Designing a minibinder against ribosomal protein uL23

The surface that the binder covered on large ribosomal subunit protein uL23 brought together an extended stretch near the target's N terminus, the end of a central helix, and the last helix with the tail that follows it. It offered a mixture of hydrophobic side chains, charged groups and exposed backbone.

Target sequence: MSSHRVILSPRSKERALYMLDDNKLEFYVSRISTKADIRKAVQELFQVEALKVNTRITKEGKLAIVRLTPDHSAEDLSNRLGIL

Starting design, a helical minibinder of 64 residues: MSKEEKILAIREKMSLEELFELFKAHTKFEKIKEKGGSEAVKKALAEIKNPLIREAMYYIFFEN

Nothing was measured in a laboratory: every structure was predicted, and every effect was judged by computation.

In the starting model, the binder's first helix lay along the target's N-terminal stretch, where binder Glu5 and Glu12 formed salt bridges with target Arg5. The second helix set binder Leu19, Phe20 and Phe23 against a patch that included target Leu45, Phe46 and Leu81. Each trial was made from, and compared with, the best design up to that point, called the working design.

Trial 1. Binder phenylalanine 20 was changed to leucine, and the modelled interface stayed about the same. The ring had rested against target Phe46, Arg80 and Leu81, whereas leucine met Leu45 and Phe46. Binder Lys31 also gained hydrogen bonds to the backbone of target Ile83 and Leu84. An aromatic ring seemed dispensable here, but without an advantage the substitution was not kept.

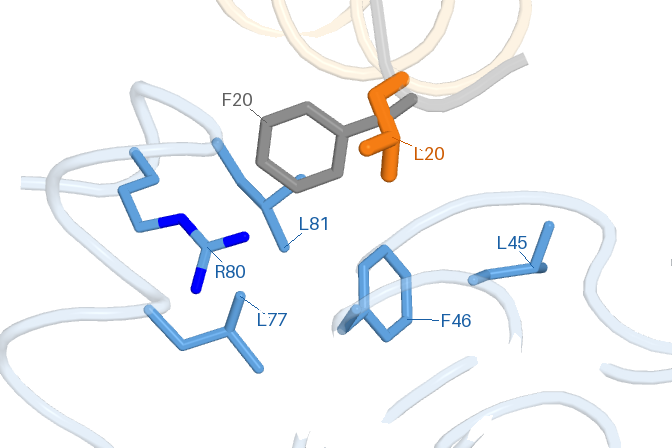
Binder phenylalanine 20 (old side chain, gray) to leucine (new side chain, orange), with target Leu45, Phe46, Arg80 and Leu81 in blue. Each close-up shows one of several predicted models, with close polar atoms joined by dashes; the description keeps to bonds found in a majority of the models.

Trial 2. Changing leucine 16 to glutamine in the binder's second helix left the modelled interface much as it was. Either side chain only grazed target His4, Glu44 and Leu45, which may explain why polarity mattered little. New hydrogen bonds from binder Glu30 to target Ser12 and from binder Lys31 to the backbone of target Ile83 brought no net benefit.

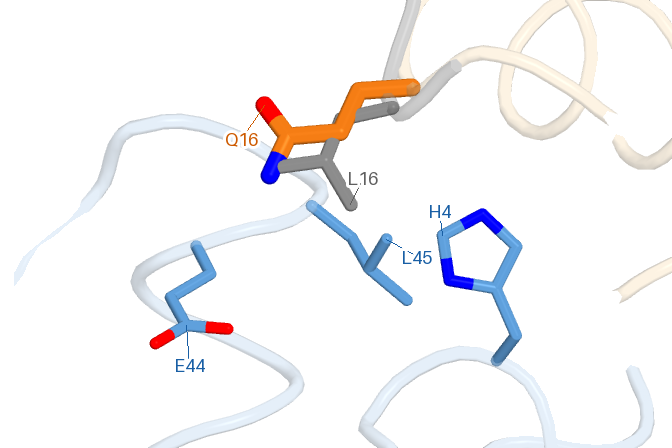
Binder leucine 16 to glutamine, beside target His4, Glu44 and Leu45.

Trial 3. With binder phenylalanine 20 changed to tyrosine, the modelled interface held steady. Tyrosine stayed against target Phe46 and Leu81, though no longer against Arg80. As with leucine, preserving hydrophobic contact around target Phe46 appeared to be enough.

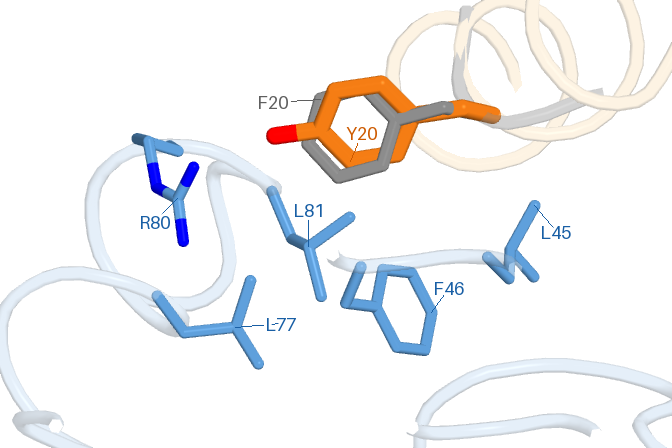
Binder phenylalanine 20 to tyrosine, with target Phe46, Arg80 and Leu81.

Trial 4. The binder substitutions phenylalanine 23 to methionine and lysine 24 to arginine together made little difference to the modelled interface. Methionine retained the ring's contacts with target Ile7, Pro10, Leu45 and Phe46, losing Ser9. Arginine lay against target Arg80 and Leu81 as lysine had, and added a hydrogen bond to the Arg80 backbone. Both replacements conserved the character of the original residue, a likely reason for the tolerance.

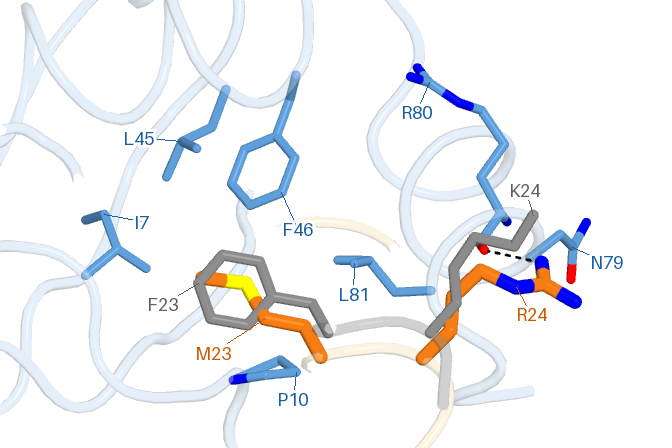
Binder phenylalanine 23 to methionine and lysine 24 to arginine, with target Ile7, Pro10, Phe46, Arg80 and Leu81.

Trial 5. When binder arginine 11 was changed to tryptophan and phenylalanine 20 to valine, the modelled interface deteriorated. From the first helix, the arginine had hydrogen-bonded to the backbone of target His4, Ile7 and Leu8. The variant could not be placed reliably, so its contacts were unknown. Losing those bonds, shrinking the side chain facing target Phe46, or both could have been responsible.

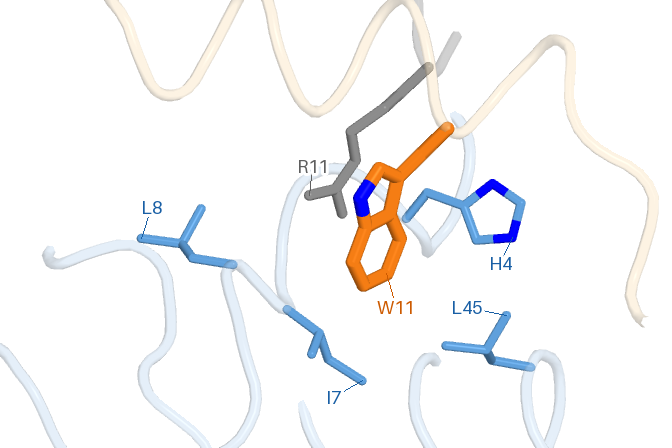
Binder arginine 11 to tryptophan, near target His4, Ile7, Leu8 and Leu45.

Trial 6. Binder arginine 11 to valine was tried alone, and the modelled interface deteriorated. Again no dependable pose emerged, but this time the loss could be assigned to position 11. Valine's short, nonpolar side chain cannot donate hydrogen bonds, which suggested that the bonds to the target backbone mattered.

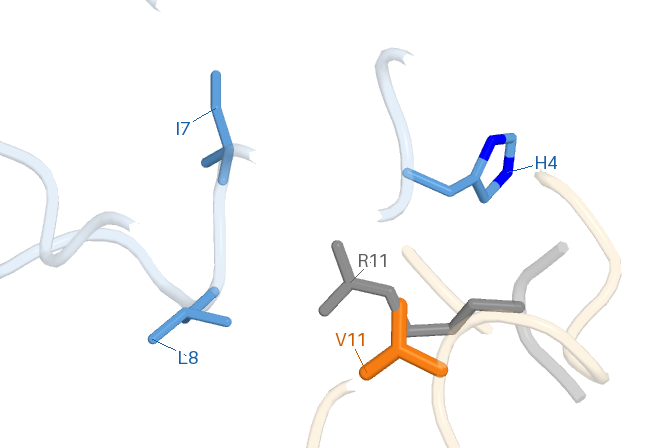
Binder arginine 11 to valine, with target His4, Ile7 and Leu8.

Trial 7. After binder leucine 19 was changed to isoleucine, the modelled interface was essentially unchanged. Both isomers reached from the second helix to target His4 and Leu45, so this contact seemed indifferent to where the side chain branched.

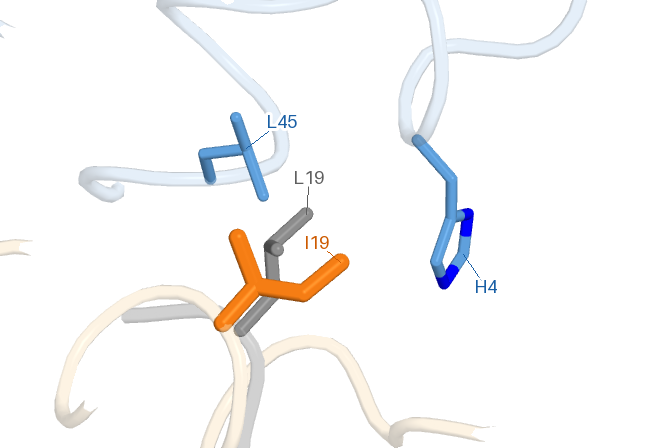
Binder leucine 19 to isoleucine, beside target His4 and Leu45.

Trial 8. Binder phenylalanine 23 to glutamine, combined with tyrosine 59 to arginine, made the modelled interface deteriorate. The variant's position on the target was uncertain. Binder Phe23 had occupied a largely hydrophobic site, while Tyr59, in the fourth helix, had made no consistent target contact. A polar amide among target Ile7, Leu45 and Phe46 was a plausible cause, although the trial did not separate the substitutions. The starting sequence remained the working design.

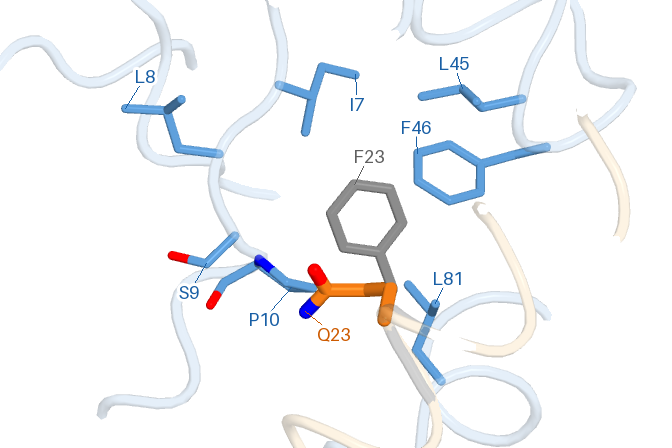
Binder phenylalanine 23 to glutamine, overlaid on the earlier design's pose, with target Ile7, Pro10, Leu45 and Phe46.

Trial 9. When binder arginine 11 was changed to glutamine and alanine 56 to valine, the modelled interface improved greatly. Glutamine kept the hydrogen bonds to the backbone of target His4 and Ile7 but not Leu8. Binder Glu4 and Ile7 now packed against target Leu8, and Glu4 also bonded to the backbone of target Arg31. The shorter side chain may have let the first helix settle more closely. Position 56, in the fourth helix, had no steady target contact before or after, but valine could have acted through the binder's fold, so the credit belonged to the pair. Both entered the working design.

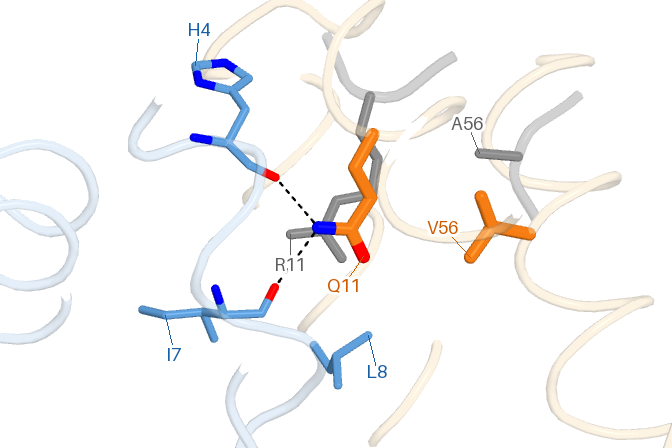
Binder arginine 11 to glutamine and alanine 56 to valine, with target His4, Ile7 and Leu8.

Trial 10. Changing binder phenylalanine 20 to aspartate caused the modelled interface to deteriorate. Aspartate formed a salt bridge with target Arg80 but gave up the ring's packing against Phe46, Arg80 and Leu81. Since leucine and tyrosine had been tolerated, covering this hydrophobic patch was probably worth more than pairing charges at its edge.

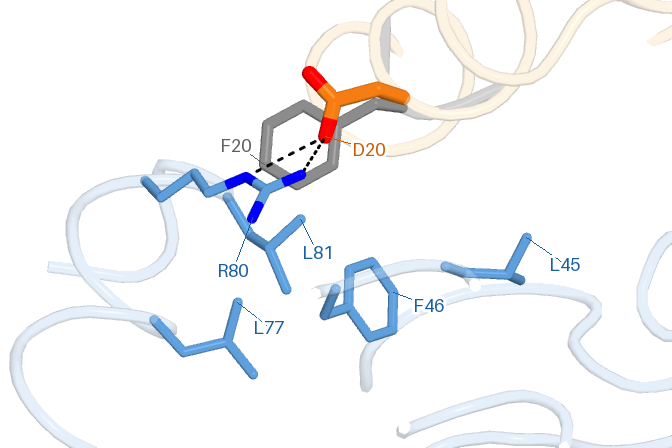
Binder phenylalanine 20 to aspartate, near target Phe46, Arg80 and Leu81.

Trial 11. Binder glutamate 4 was changed to aspartate, and the modelled interface deteriorated. This first-helix residue still touched target Leu8, but its hydrogen bond to the backbone of target Arg31 disappeared. Aspartate carries the same charge on a chain one methylene shorter, so reach was the likely issue.

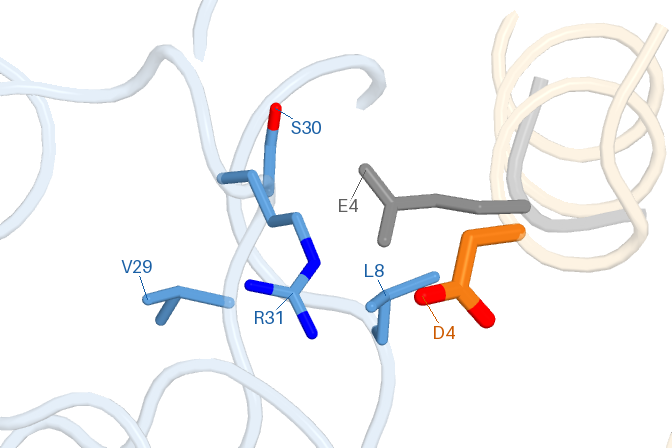
Binder glutamate 4 to aspartate, with target Leu8, Ser30 and Arg31.

Trial 12. Serine 2 to proline, in the binder's N-terminal loop, had no appreciable effect on the modelled interface. Serine had merely brushed target Arg31 and proline made no lasting contact, so there was apparently little to lose. Serine was retained.

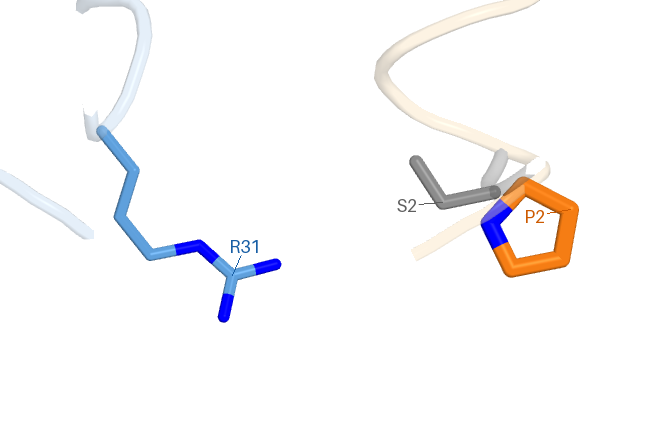
Binder serine 2 to proline, with target Arg31.

Trial 13. With binder leucine 8 changed to aspartate and glutamine 11 to glutamate, the modelled interface deteriorated sharply. The leucine had packed against target Arg5 and Leu8, and the glutamine had bonded to the target backbone. No trustworthy pose showed what replaced these contacts. Aspartate offers little hydrophobic surface, and charged glutamate lacks glutamine's hydrogen-bond donor, so either could have done harm.

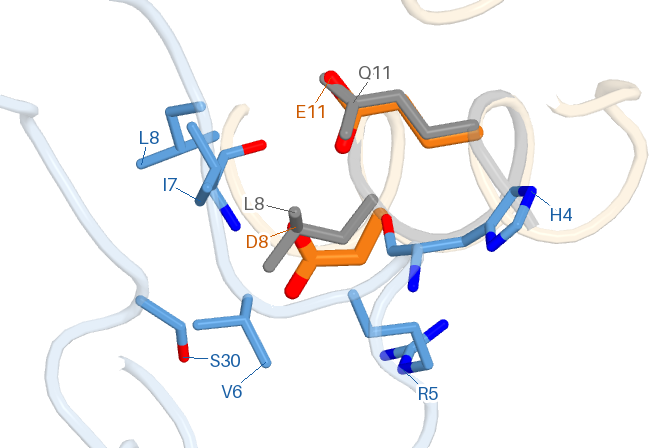
Binder leucine 8 to aspartate and glutamine 11 to glutamate, overlaid on the earlier design's pose, with target His4, Arg5, Ile7 and Leu8.

Trial 14. Binder glutamine 11 was changed to phenylalanine, and the modelled interface deteriorated. Hydrogen bonds to the backbone of target His4 and Ile7 gave way to packing against His4 and Leu8, while binder Ile7 lost its contact with target Leu8. The ring's nonpolar contact seemed an incomplete substitute for the amide's bonds.

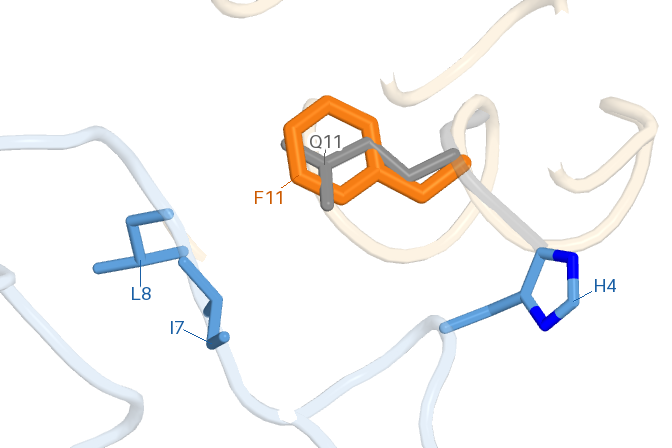
Binder glutamine 11 to phenylalanine, beside target His4, Ile7 and Leu8.

Trial 15. Threonine 27 to phenylalanine, in the binder's second helix, made the modelled interface deteriorate severely. Threonine had hydrogen-bonded to the backbone of target Leu81 and rested against Gly82 and Ile83. The ring instead met target Ser12 and Ile83, and binder Lys31 lost its bond to the backbone of target Gly82. Phenylalanine may have been too bulky to sit beside the target's tail without disturbing it.

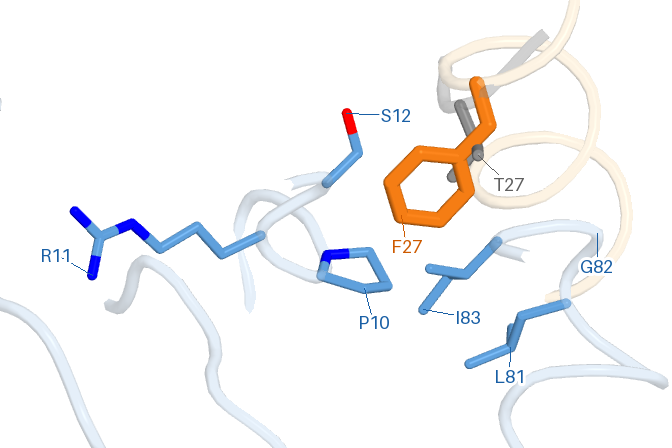
Binder threonine 27 to phenylalanine, with target Ser12, Leu81, Gly82 and Ile83.

Trial 16. Binder threonine 27 was changed to isoleucine, and the modelled interface improved. Isoleucine gave up the hydrogen bond to target Leu81 but packed against Pro10 and Ile83, spanning the target's N-terminal stretch and its tail. Branched like threonine yet nonpolar, it probably fitted a space that the aromatic ring could not. It was carried into the working design.

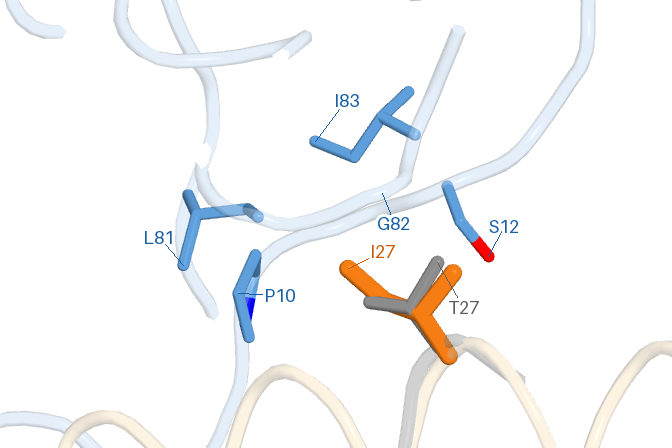
Binder threonine 27 to isoleucine, with target Pro10, Leu81, Gly82 and Ile83.

Trial 17. Following the binder substitutions phenylalanine 23 to arginine and lysine 24 to arginine, the modelled interface deteriorated greatly. The phenylalanine had contacted target Ile7 through Pro10 as well as Phe46, and the lysine had touched target Leu81; the variant had no reliable placement. Arginine at position 24 had been tolerated in trial 4, albeit in a different background, so a charge in the hydrophobic site at position 23 was the likelier cause.

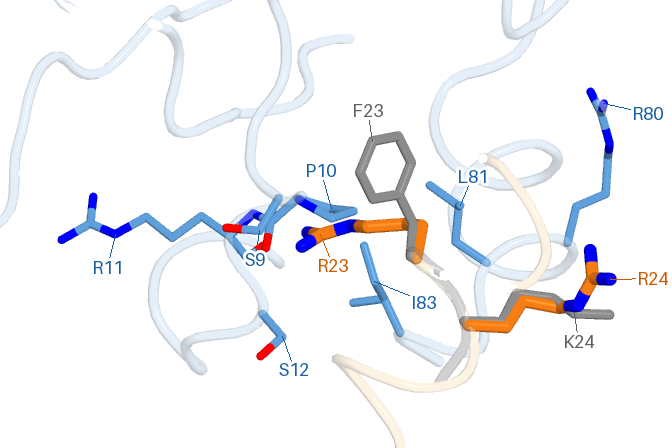
Binder phenylalanine 23 to arginine and lysine 24 to arginine, overlaid on the earlier design's pose, with target Ser9, Pro10, Arg80 and Leu81.

Trial 18. Changing binder glutamine 11 to leucine made the modelled interface deteriorate sharply. Leucine only skimmed target His4 and Ile7, where glutamine had formed hydrogen bonds. Other losses ran along the first helix: the salt bridge from binder Glu5 to target Arg31, and the packing of binder Ile7 on target Leu8 and of binder Leu8 on target Ser30. This suggested that the amide helped position the whole helix.

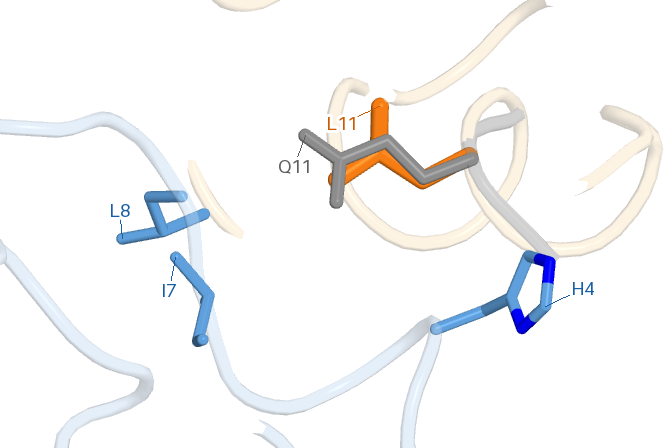
Binder glutamine 11 to leucine, near target His4, Ile7 and Leu8.

Trial 19. When isoleucine 60 was changed to lysine in the binder's fourth helix, the modelled interface improved. Isoleucine had made no regular target contact, whereas lysine hydrogen-bonded to the backbone of target Leu8. Binder Glu30 also gained a bond to target Ser12. Against this, binder Glu5, Leu8 and Phe23 lost contacts with target Arg31, Ser30 and Phe46, respectively. The new bonds apparently outweighed those losses, with lysine's length bringing a donor within reach of the target's strand. The substitution was kept.

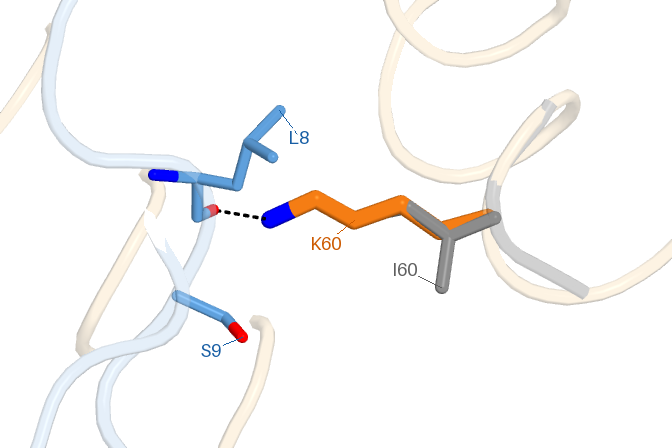
Binder isoleucine 60 to lysine, with target Leu8 and Ser9.

The best design overall carried arginine 11 to glutamine, threonine 27 to isoleucine, alanine 56 to valine and isoleucine 60 to lysine. Its modelled interface was greatly improved over the start and was predicted with confidence.

Final sequence: MSKEEKILAIQEKMSLEELFELFKAHIKFEKIKEKGGSEAVKKALAEIKNPLIREVMYYKFFEN

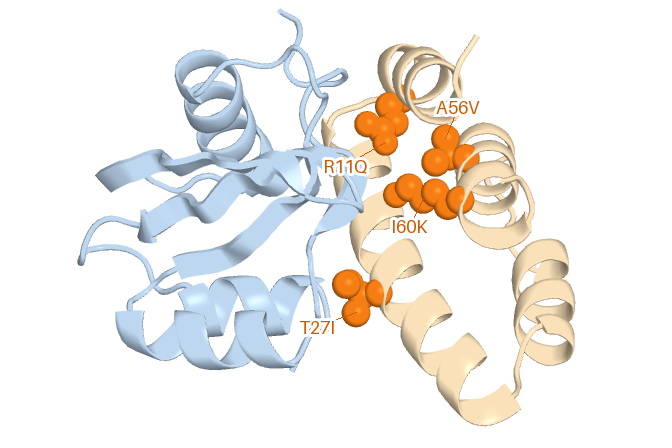
The whole final complex, with the target in pale blue, the binder in pale orange and the side chains that differ from the start as orange spheres.

Taken together, the predictions favored hydrogen-bond donors facing the target backbone at His4, Ile7 and Leu8. Glutamine at binder position 11, introduced alongside Val56, and lysine at position 60 supplied them. At binder position 4, glutamate reached the backbone of target Arg31 and was preferred to aspartate. Binder Leu8 and Glu12 lay against target Arg5, though neither was tested alone.

Along the binder's second helix, the predictions favored hydrophobic side chains of suitable size: leucine or isoleucine at 19 against target Leu45; phenylalanine, leucine or tyrosine at 20 against target Phe46; phenylalanine, or probably methionine, at 23 against target Ile7 and Pro10; and isoleucine at 27 between target Pro10 and Ile83. They disfavored nonpolar residues at binder position 11, aspartate at 4 or 20, and a bulky ring at 27. On the less direct evidence of paired substitutions, they also argued against glutamine or arginine at 23 and against acidic residues at 8 and 11 together.